# Antibody variants against the urease operon transcriptional activator

The target is the HTH araC/xylS-type domain of the Escherichia coli urease operon transcriptional activator: QAITHLITQEPQKKWHLDDVAKALFTTPSTLRRHLNREGVSFRQLLLDVRMGMALNYLTFSNYSVFQISHRCGFGSNAYFCDVFKRKYNMTPSQFRLQ

The starting antibody Fv, numbered sequentially along each chain, is: VH: QVQLQESGPGLVKPSETLSLTCTVSGFSVSERNGHWVRQAPGKGLEWLGVIDPDGKTTYNTPFTSRLTISVDTSKNQFSLKLSSVTAADTAVYYCARPHRLAFDHWGQGTLVTVSS VL: EIVLTQSPDFQSVTPKEKVTITCRASQSVFYFLHWYQQKPDQSPKLLIKHASLLASGIPSRFSGSGSGTDFTLTINSLEAEDAATYYCQQSYSNPWTFGQGTKLEIK

Predicted complex (target, then binder):
């Protein structure tokens, strides 16, 4: 929850585990232990947060798919669309056309 | 006008395969993903899986070895097969349509009883 | 897998009263939390999508709020026909999961 809030404040930042640990006034080892207990890598957590923001924009905004990809910190529009389709069995455009 | 309707045998013997079909009207299975959800008597709802129009599936983890969901666009149907059933698979089975990841339409449900 | 925990499991309520049901997710689902009503021997019916958006044809006495991990369904003035079981459901992450349900009865 706190990690999600932090990342969403600067979604385009190149976040590393150390950056998050510092911002939360904890150590990287403590944070890694917490993530390992949850069964998730930091990279996967970061992707999930960005995807959640993207879903929110798709639902509540008029930003284009390209703008959403950029605003959420995805490296490319093509990558965003591929990850989204793997996760939700539809493209971002298909989601929005519903 | 959007309607989904489950059909199939209501009684299945243990160790056999449960087979159900969802017939869709008011939209095409080529336009939306199809989902299966079940509910054991007196219990809560359990998501089984999804199929997209291209035939790609995602299954809930306990069912990955036993569950097959398929789509037939020419008949406007999608289907469920659950192999090696036991009494624990007795439930009302629903097909459902998502609207932006929420289930806005459900079939009426069909009870499948697993009994010898 | 994301576990959704509803509270309470059961509530007996007087008509016209305000009813609050909560759903807590084991990790953030952002706004991808939906509410369904299910009456005996009927299919679930979508009430609220995306935490707060009222589904088509649903009376305005129903409302939803929350984001992330903590969500609330509110019935502002309970009617007799609102006796049902209520489920929350998340669609943020596979597998999609439901809460265990909250049964409302009329006193």
């Amino acid at each position: 929850q706190a990690i999600t809030h932090l990342i969403t404040q600067e979604p385009q930042k190149k976040w590393h585990l150390d950056d998050v640990a510092k911002a939360l006034f904890t150590t990287p080892s403590t944070l890694r232990r917490h993530l390992n207990r949850e069964g998730v890598s930091f990279r996967q957590l970061l992707l999930d947060v960005r995807m959640g923001m993207a879903l929110n924009y798709l639902t509540f905004s008029n930003y284009s798919v390209f703008q959403i990809s950029h605003r959420c910190g995805f490296g490319s529009n093509a990558y965003f669309c591929d990850v989204f389709k793997r996760k939700y069995n539809m493209t971002p455009s298909q989601f929005r056309l519903q | 006008q959007v309607q989904l309707q489950e059909s199939g045998p209501g009684l299945v013997k243990p160790s056999e395969t449960l087979s159900l079909t969802c017939t869709v009207s008011g939209f095409s299975v080529s336009e939306r993903n199809g989902h299966w959800v079940r509910q054991a008597p007196g219990k809560g709802l359990e998501w089984l899986g999804v199929i997209d129009p291209d035939g790609k599936t995602t299954y809930n983890t306990p069912f990955t070895s036993r569950l097959t969901i398929s789509v037939d666009t020419s008949k406007n149907q999608f289907s469920l097969k659950l192999s090696s059933v036991t009494a624990a698979d007795t439930a009302v089975y629903y097909c459902a349509r998502p609207h932006r990841l929420a289930f806005d339409h459900w079939g009426q449900g069909t009870l499948v009883t697993v009994s010898s | 897998e994301i576990v959704l925990t509803q509270s309470p499991d059961f509530q007996s309520v007087t008509p016209k009263e305000k009813v609050t049901i909560t759903c807590r997710a084991s990790q953030s689902v952002f706004y991808f939390l939906h509410w369904y009503q299910q009456k005996p021997d009927q299919s679930p019916k979508l009430l609220i999508k995306h935490a707060s958006l009222l589904a088509s044809g649903i009376p305005s006495r129903f409302s939803g709020s929350g984001s992330g991990t903590d969500f609330t369904l509110t019935i502002n003035s309970l009617e007799a026909e609102d006796a049902a079981t209520y489920y929350c459901q998340q669609s943020y992450s596979n597998p999609w999961t439901f809460g265990q349900g909250t049964k409302l009865e009329i006193k």

All structures and outcomes here come from comparing computed predictions, not from measurements.

1. Heavy-chain p.Asp54Tyr and p.Arg100Phe replace an aspartate salt-bridged to target Lys85 and an arginine hydrogen-bonded to the backbone of target Phe95 and Arg96. If we introduce both, we see far looser predicted binding, so the starting sequence remains the working design. Phe100 still lies against those residues, but its ring cannot donate hydrogen bonds, and Tyr54 loses the salt bridge. Either change could be responsible.

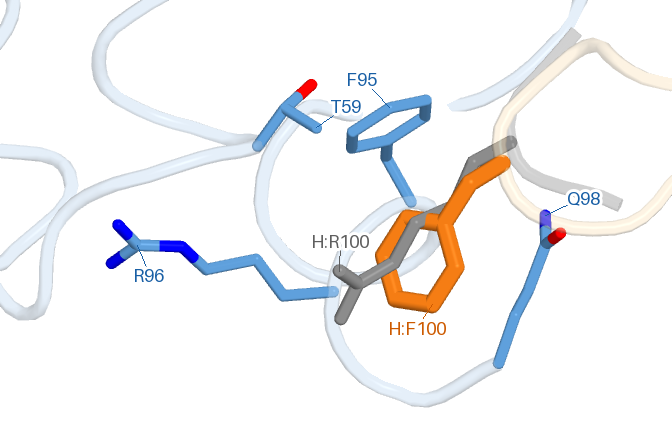
Heavy-chain p.Arg100Phe is shown with the old side chain in gray, the new one in orange, and target Thr59, Phe95, Arg96 and Gln98 in blue. Each close-up shows one of several predicted models, with close polar atoms joined by dashes; only those that persist from model to model count as bonds in the text.

2. Heavy-chain p.His99Arg alters a contact with target Gln98, while light-chain p.Phe30Tyr and p.Tyr31Arg replace rings touching target Thr4, Val49 and Gly52, and Asn56 and Phe60, respectively. Once these are introduced, the antibody becomes a slightly weaker predicted binder, and the variant is dropped. Arg99 keeps its contact, but the light-chain pair retains only target Gly52 and Phe60, so thinner packing may be the cost.

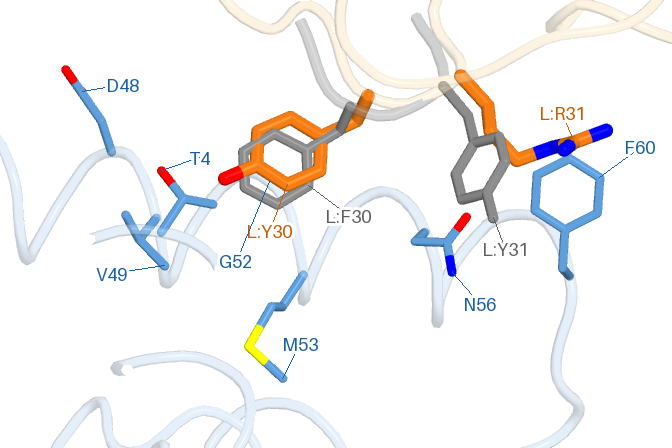
Light-chain p.Phe30Tyr and p.Tyr31Arg are shown near target Thr4, Val49, Gly52, Asn56 and Phe60.

3. Heavy-chain p.Lys56Gln and light-chain p.Ser93Asp replace residues that only graze the target, the first at Arg86 and Asn89, the second at Lys87. In predicted binding, the pair is a slight improvement and enters the working design. Gln56 hydrogen-bonds with target Lys85 and Asn89, and Asp93 forms a salt bridge with target Lys87. Less positive charge probably suits this basic stretch, although nearby target Asp48 may repel Asp93.

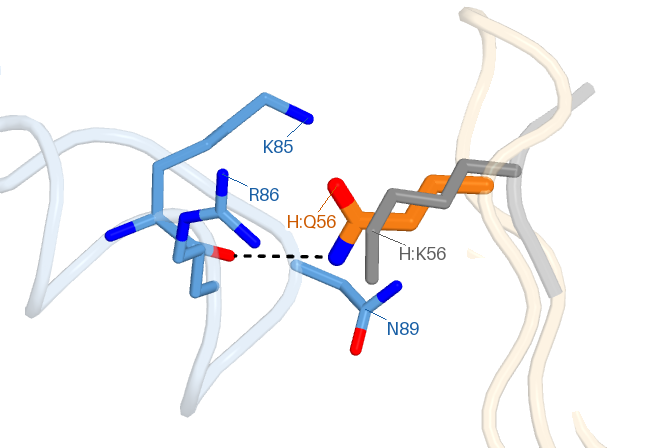
Heavy-chain p.Lys56Gln is shown near target Lys85, Arg86 and Asn89.

4. Heavy-chain p.His99Arg, beside target Gln98, joins light-chain p.Tyr92Phe and p.Asp93Tyr. Light-chain Tyr92 hydrogen-bonds to the backbone of target Asp48, and Asp93 sits between that acid and target Lys87. If we introduce all three, we see tighter predicted binding, and they are carried forward. Phe92 rests against target Asp48, Met51, Gly52 and Leu55, Tyr93 meets Asp48 without repulsion, and Arg99 bonds to the Gln98 backbone. Better packing on the helix and relief of like charges plausibly contribute.

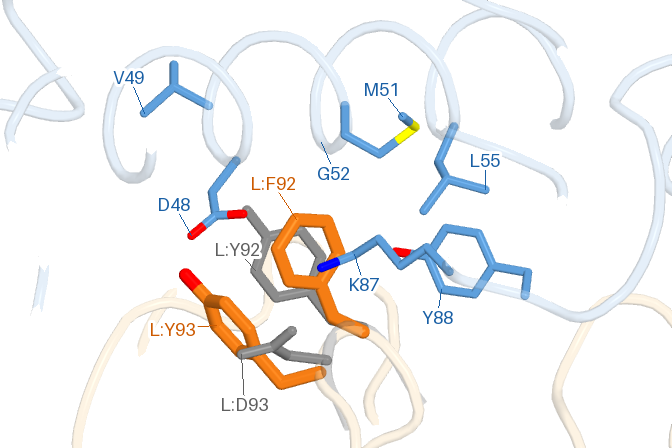
Light-chain p.Tyr92Phe and p.Asp93Tyr are shown near target Asp48, Met51, Gly52, Leu55 and Lys87.

5. Heavy-chain p.Arg32Tyr and light-chain p.Tyr31Arg replace residues touching target Gln98 and Asn56, respectively. Once they are introduced, the antibody is predicted to bind neither more tightly nor more weakly, and the working design stands. Tyr32 keeps the Gln98 contact and Arg31 shifts to target Phe60, apparently an even trade.

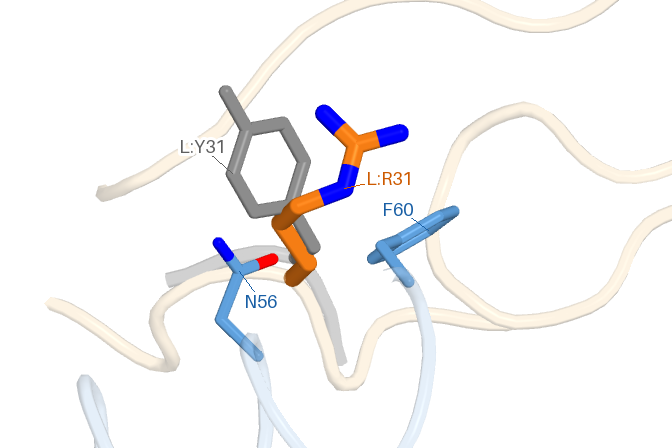
Light-chain p.Tyr31Arg is shown near target Asn56 and Phe60.

6. Heavy-chain p.Arg32Tyr and light-chain p.Tyr31Arg return with heavy-chain p.Asp54Glu, which lengthens the acid paired with target Lys85. In predicted binding, this is neither a gain nor a loss, and it is not kept. Glu54 only brushes Lys85, yet the outcome matches variant 5, suggesting that this salt bridge is dispensable.

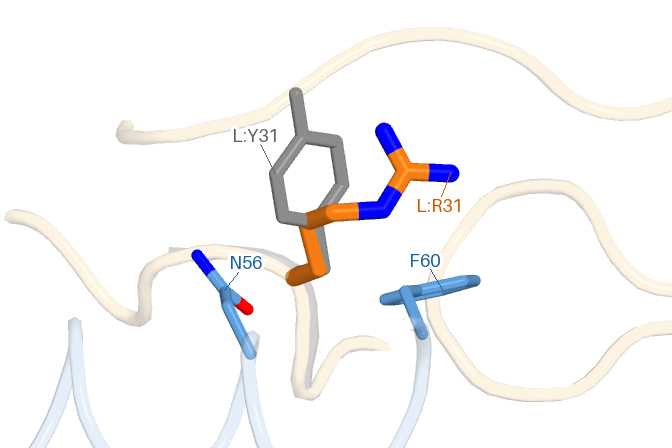
Light-chain p.Tyr31Arg is shown in this variant with target Asn56 and Phe60.

7. Heavy-chain p.Asp52Asn and p.Gln56Ser alter residues hydrogen-bonded to target Asn89, with Asp52 also salt-bridged to target Lys85. If we introduce them, we see looser predicted binding, and both are dropped. Those bonds disappear, as do the bonds from heavy-chain Asn33 to the backbone of target Tyr88 and Asn89. The polar contacts around this target loop seem to depend on one another.

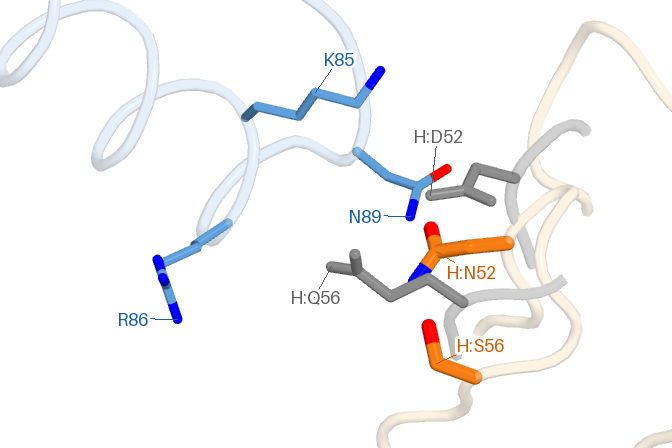
Heavy-chain p.Asp52Asn and p.Gln56Ser are shown near target Lys85, Arg86 and Asn89.

8. Heavy-chain p.Arg32Tyr and light-chain p.Tyr31Arg now accompany light-chain p.Asn94Ser, which replaces an amide bonded to the backbone of target Lys87. Once these are introduced, the antibody becomes a slightly weaker predicted binder, so the working design stays. Ser94 makes no lasting contact, probably because it is too short. Since only this change separates the variant from variant 5, it likely explains the small cost.

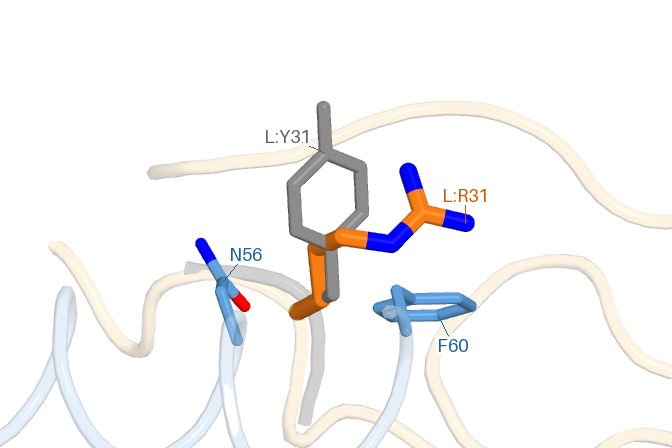
Light-chain p.Tyr31Arg is shown beside target Asn56 and Phe60.

9. Heavy-chain p.Arg100Met replaces the arginine bonded to the backbone of target Phe95, Arg96 and Gln98, and light-chain p.Phe30Ser removes a ring lying on target Thr4 and Gly52. In predicted binding, this is a large step backward and is discarded. Met100 still touches Phe95 but makes no side-chain hydrogen bonds, and Ser30 merely skims target Asn56. Both the polar and the packing losses may matter.

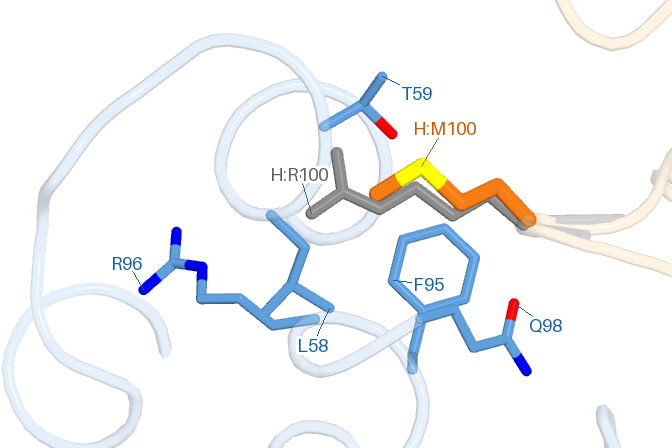
Heavy-chain p.Arg100Met is shown near target Phe95, Arg96 and Gln98.

10. Heavy-chain p.Arg99Ser shortens a residue bonded to target Gln98, and light-chain p.Phe92Tyr restores a hydroxyl to the ring covering target Asp48, Met51, Gly52 and Leu55. If we introduce both, we see looser predicted binding, and neither is kept. Ser99 hardly reaches Gln98, while Tyr92 trades packing on Asp48 and Met51 for hydrogen bonds to the helix backbone. New hydrogen bonds apparently need not repay lost contact.

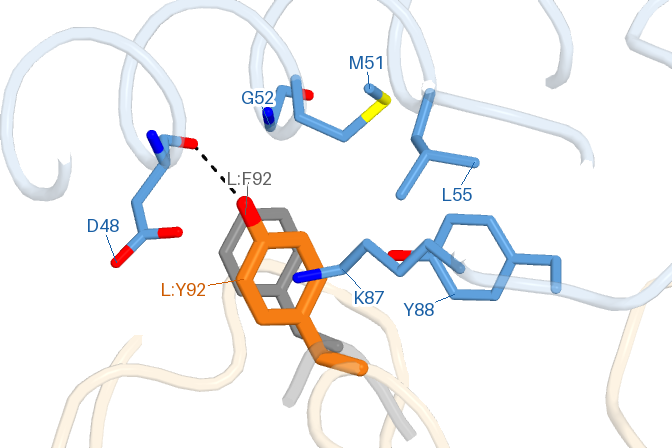
Light-chain p.Phe92Tyr is shown near target Asp48, Met51, Gly52 and Leu55.

11. Heavy-chain p.Gln56Glu alters a residue whose backbone bonds to target Asn89, and light-chain p.Asn94Ser again removes the amide bonded to target Lys87. Once they are introduced, the antibody becomes a slightly weaker predicted binder, and the variant is set aside. Both bonds are lost, though variant 8 suggests that Ser94 could suffice to explain the result.

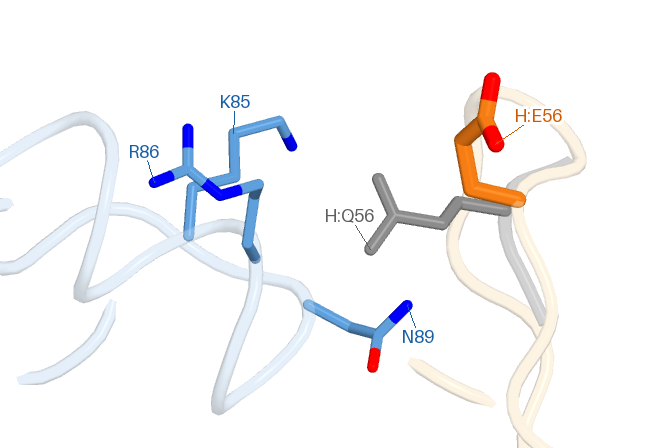
Heavy-chain p.Gln56Glu is shown near target Lys85, Arg86 and Asn89.

12. Heavy-chain p.Asp54Trp replaces the partner of target Lys85, and light-chain p.Phe92Ile replaces the ring on the target helix around Met51. In predicted binding, the pair falls far behind the working design, which stands. The antibody shifts position: Trp54 meets target Leu97, Ile92 touches target Leu55, Tyr88 and Phe95, and heavy-chain Asn33 leaves its loop partners. Added bulk, the missing ring or both may drive the shift.

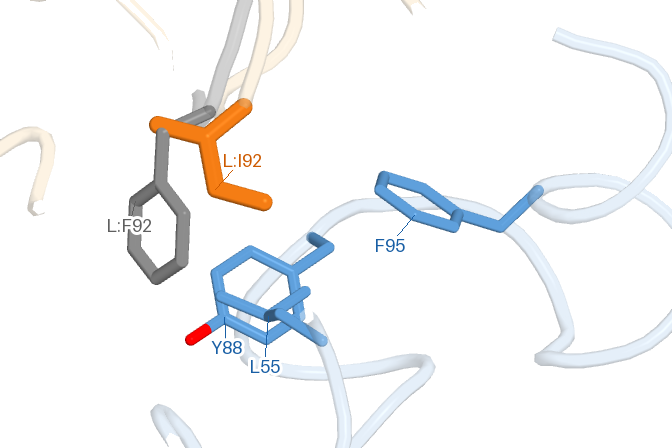
Light-chain p.Phe92Ile is shown near target Leu55, Tyr88 and Phe95, with the old binder laid onto the new pose.

13. Heavy-chain p.Thr57Asn, at a residue grazing target Asn89, joins light-chain p.Phe92Thr and p.Asn94Thr, which replace the helix-covering ring and the amide bonded to target Lys87. If we introduce these, we see far looser predicted binding, and all are dropped. Thr92 keeps only its backbone bond to target Tyr88, Thr94 loses the Lys87 bond, and Asn57 has no stable contact. Uncovering the helix is a likely cause, though it is not isolated.

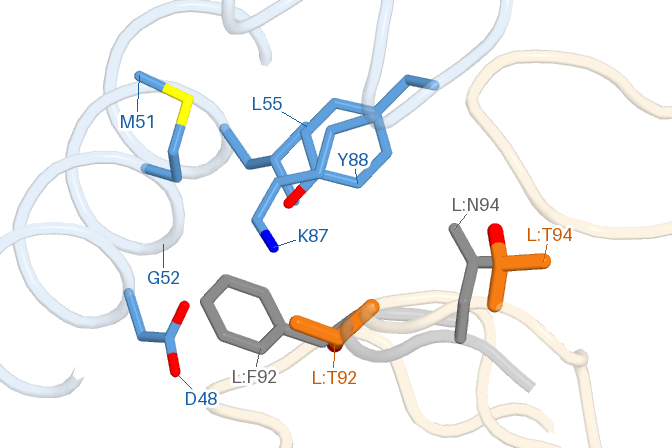
Light-chain p.Phe92Thr and p.Asn94Thr are shown near target Asp48, Met51, Leu55, Lys87 and Tyr88.

14. Heavy-chain p.Arg32Tyr, beside target Gln98, is paired with light-chain p.Phe32Met, which replaces a ring touching target Leu55 and Phe95. Once they are introduced, the antibody becomes a tighter predicted binder, and both enter the working design. The tyrosine keeps Gln98 and the methionine keeps only Leu55, so the contacts do not explain the gain. Variant 5 hints that the methionine matters more, but neither change is tested alone.

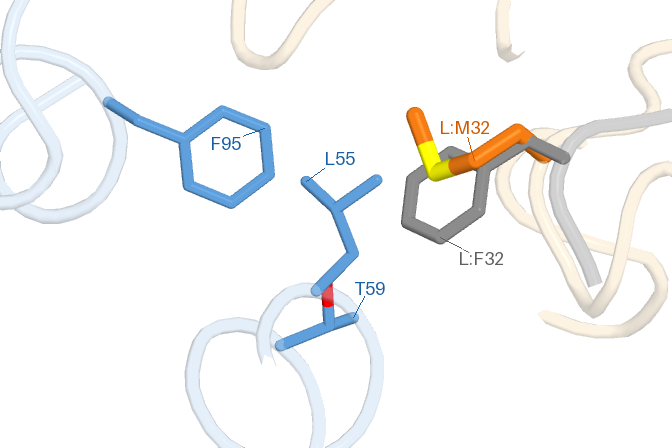
Light-chain p.Phe32Met is shown near target Leu55, Thr59 and Phe95.

15. Heavy-chain p.Asn33Met replaces the amide bonded to the backbone of target Tyr88 and Asn89, and heavy-chain p.Leu101Ile reshapes a residue nestled against target Tyr88, Met90 and Phe95. In predicted binding, this is a large step backward and is not kept. Met33 touches the loop without bonding, Ile101 loses Met90, and heavy-chain Asp52 and Asp54 lose their partners. As in variant 7, the polar network appears to unravel.

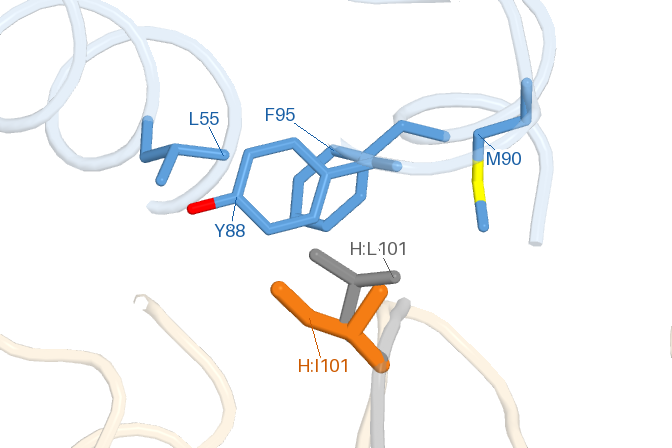
Heavy-chain p.Leu101Ile is shown near target Leu55, Tyr88, Met90 and Phe95.

16. Heavy-chain p.Gln56Glu alters a residue now only brushing target Asn89, and heavy-chain p.Arg100Lys replaces the arginine bonded to target Phe95, Arg96 and Gln98. If we introduce both, we see steady predicted binding, and the working design stays. The Glu56 backbone bonds to Asn89, and Lys100 reproduces the arginine's hydrogen bonds. Set beside variants 1 and 9, this suggests that position 100 needs a long, positively charged donor.

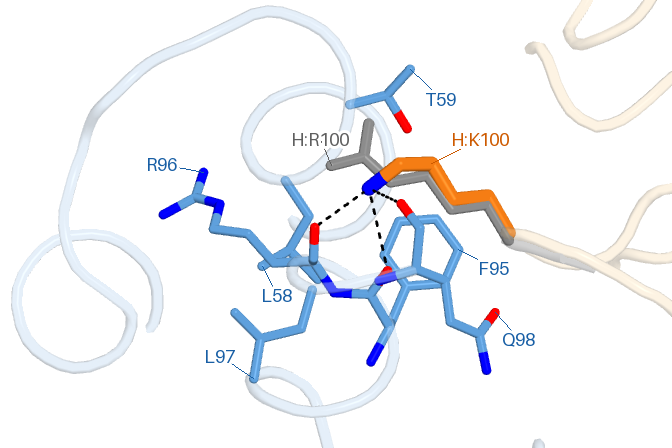
Heavy-chain p.Arg100Lys is shown near target Phe95, Arg96, Leu97 and Gln98.

17. Heavy-chain p.Asp52Thr, p.Arg99Ser and p.Leu101Phe alter contacts with target Asn89, Gln98 and the patch around Met90, respectively. Once they are introduced, the antibody becomes a weaker predicted binder, and they are dropped. Thr52 and Phe101 keep their partners, but Ser99 scarcely reaches Gln98, and heavy-chain Asn33 loses its bonds to the target backbone. The cost may be partly indirect.

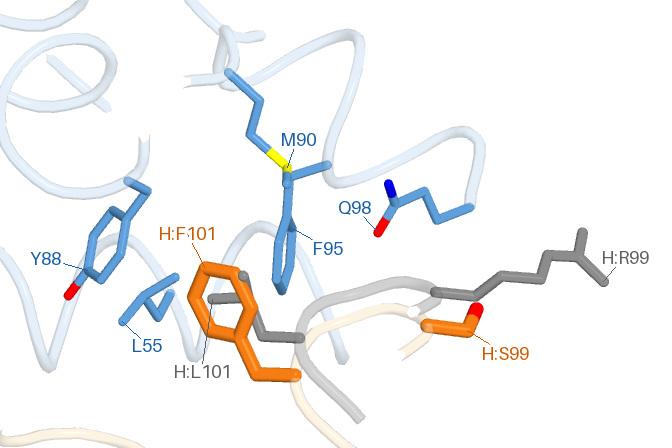
Heavy-chain p.Leu101Phe and p.Arg99Ser are shown near target Tyr88, Met90, Phe95 and Gln98.

The best design is variant 14, which carries heavy-chain p.Arg32Tyr, p.Lys56Gln and p.His99Arg and light-chain p.Phe32Met, p.Tyr92Phe and p.Ser93Tyr. It is predicted to bind far better than the start, with a confidently modelled interface.

Its sequence is: VH: QVQLQESGPGLVKPSETLSLTCTVSGFSVSEYNGHWVRQAPGKGLEWLGVIDPDGQTTYNTPFTSRLTISVDTSKNQFSLKLSSVTAADTAVYYCARPRRLAFDHWGQGTLVTVSS VL: EIVLTQSPDFQSVTPKEKVTITCRASQSVFYMLHWYQQKPDQSPKLLIKHASLLASGIPSRFSGSGSGTDFTLTINSLEAEDAATYYCQQSFYNPWTFGQGTKLEIK

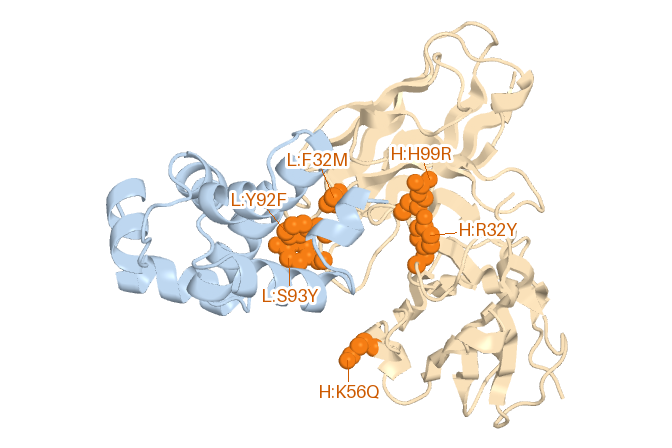
The final complex is shown with the target in pale blue, the binder in pale orange, and side chains that differ from the start as orange spheres.

On the heavy chain, the predictions favor arginine or lysine at 100 to bond with the backbone of target Phe95, Arg96 and Gln98, flanked by arginine at 99 and a hydrophobic leucine at 101. They also favor Asn33 and Asp52 as small polar partners for the target loop around Asn89.

On the light chain, they favor Phe30, Met32, Phe92 and Tyr93 covering the target helix from Asp48 to Leu55, with Asn94 reaching the backbone of target Lys87.

Because the changes come in groups, the cautions are inferences. The predictions argue against bulky aromatics at heavy-chain 54, nonpolar residues at heavy-chain 33 or 100, serine at heavy-chain 99, and smaller side chains in place of the rings at light-chain 30 and 92.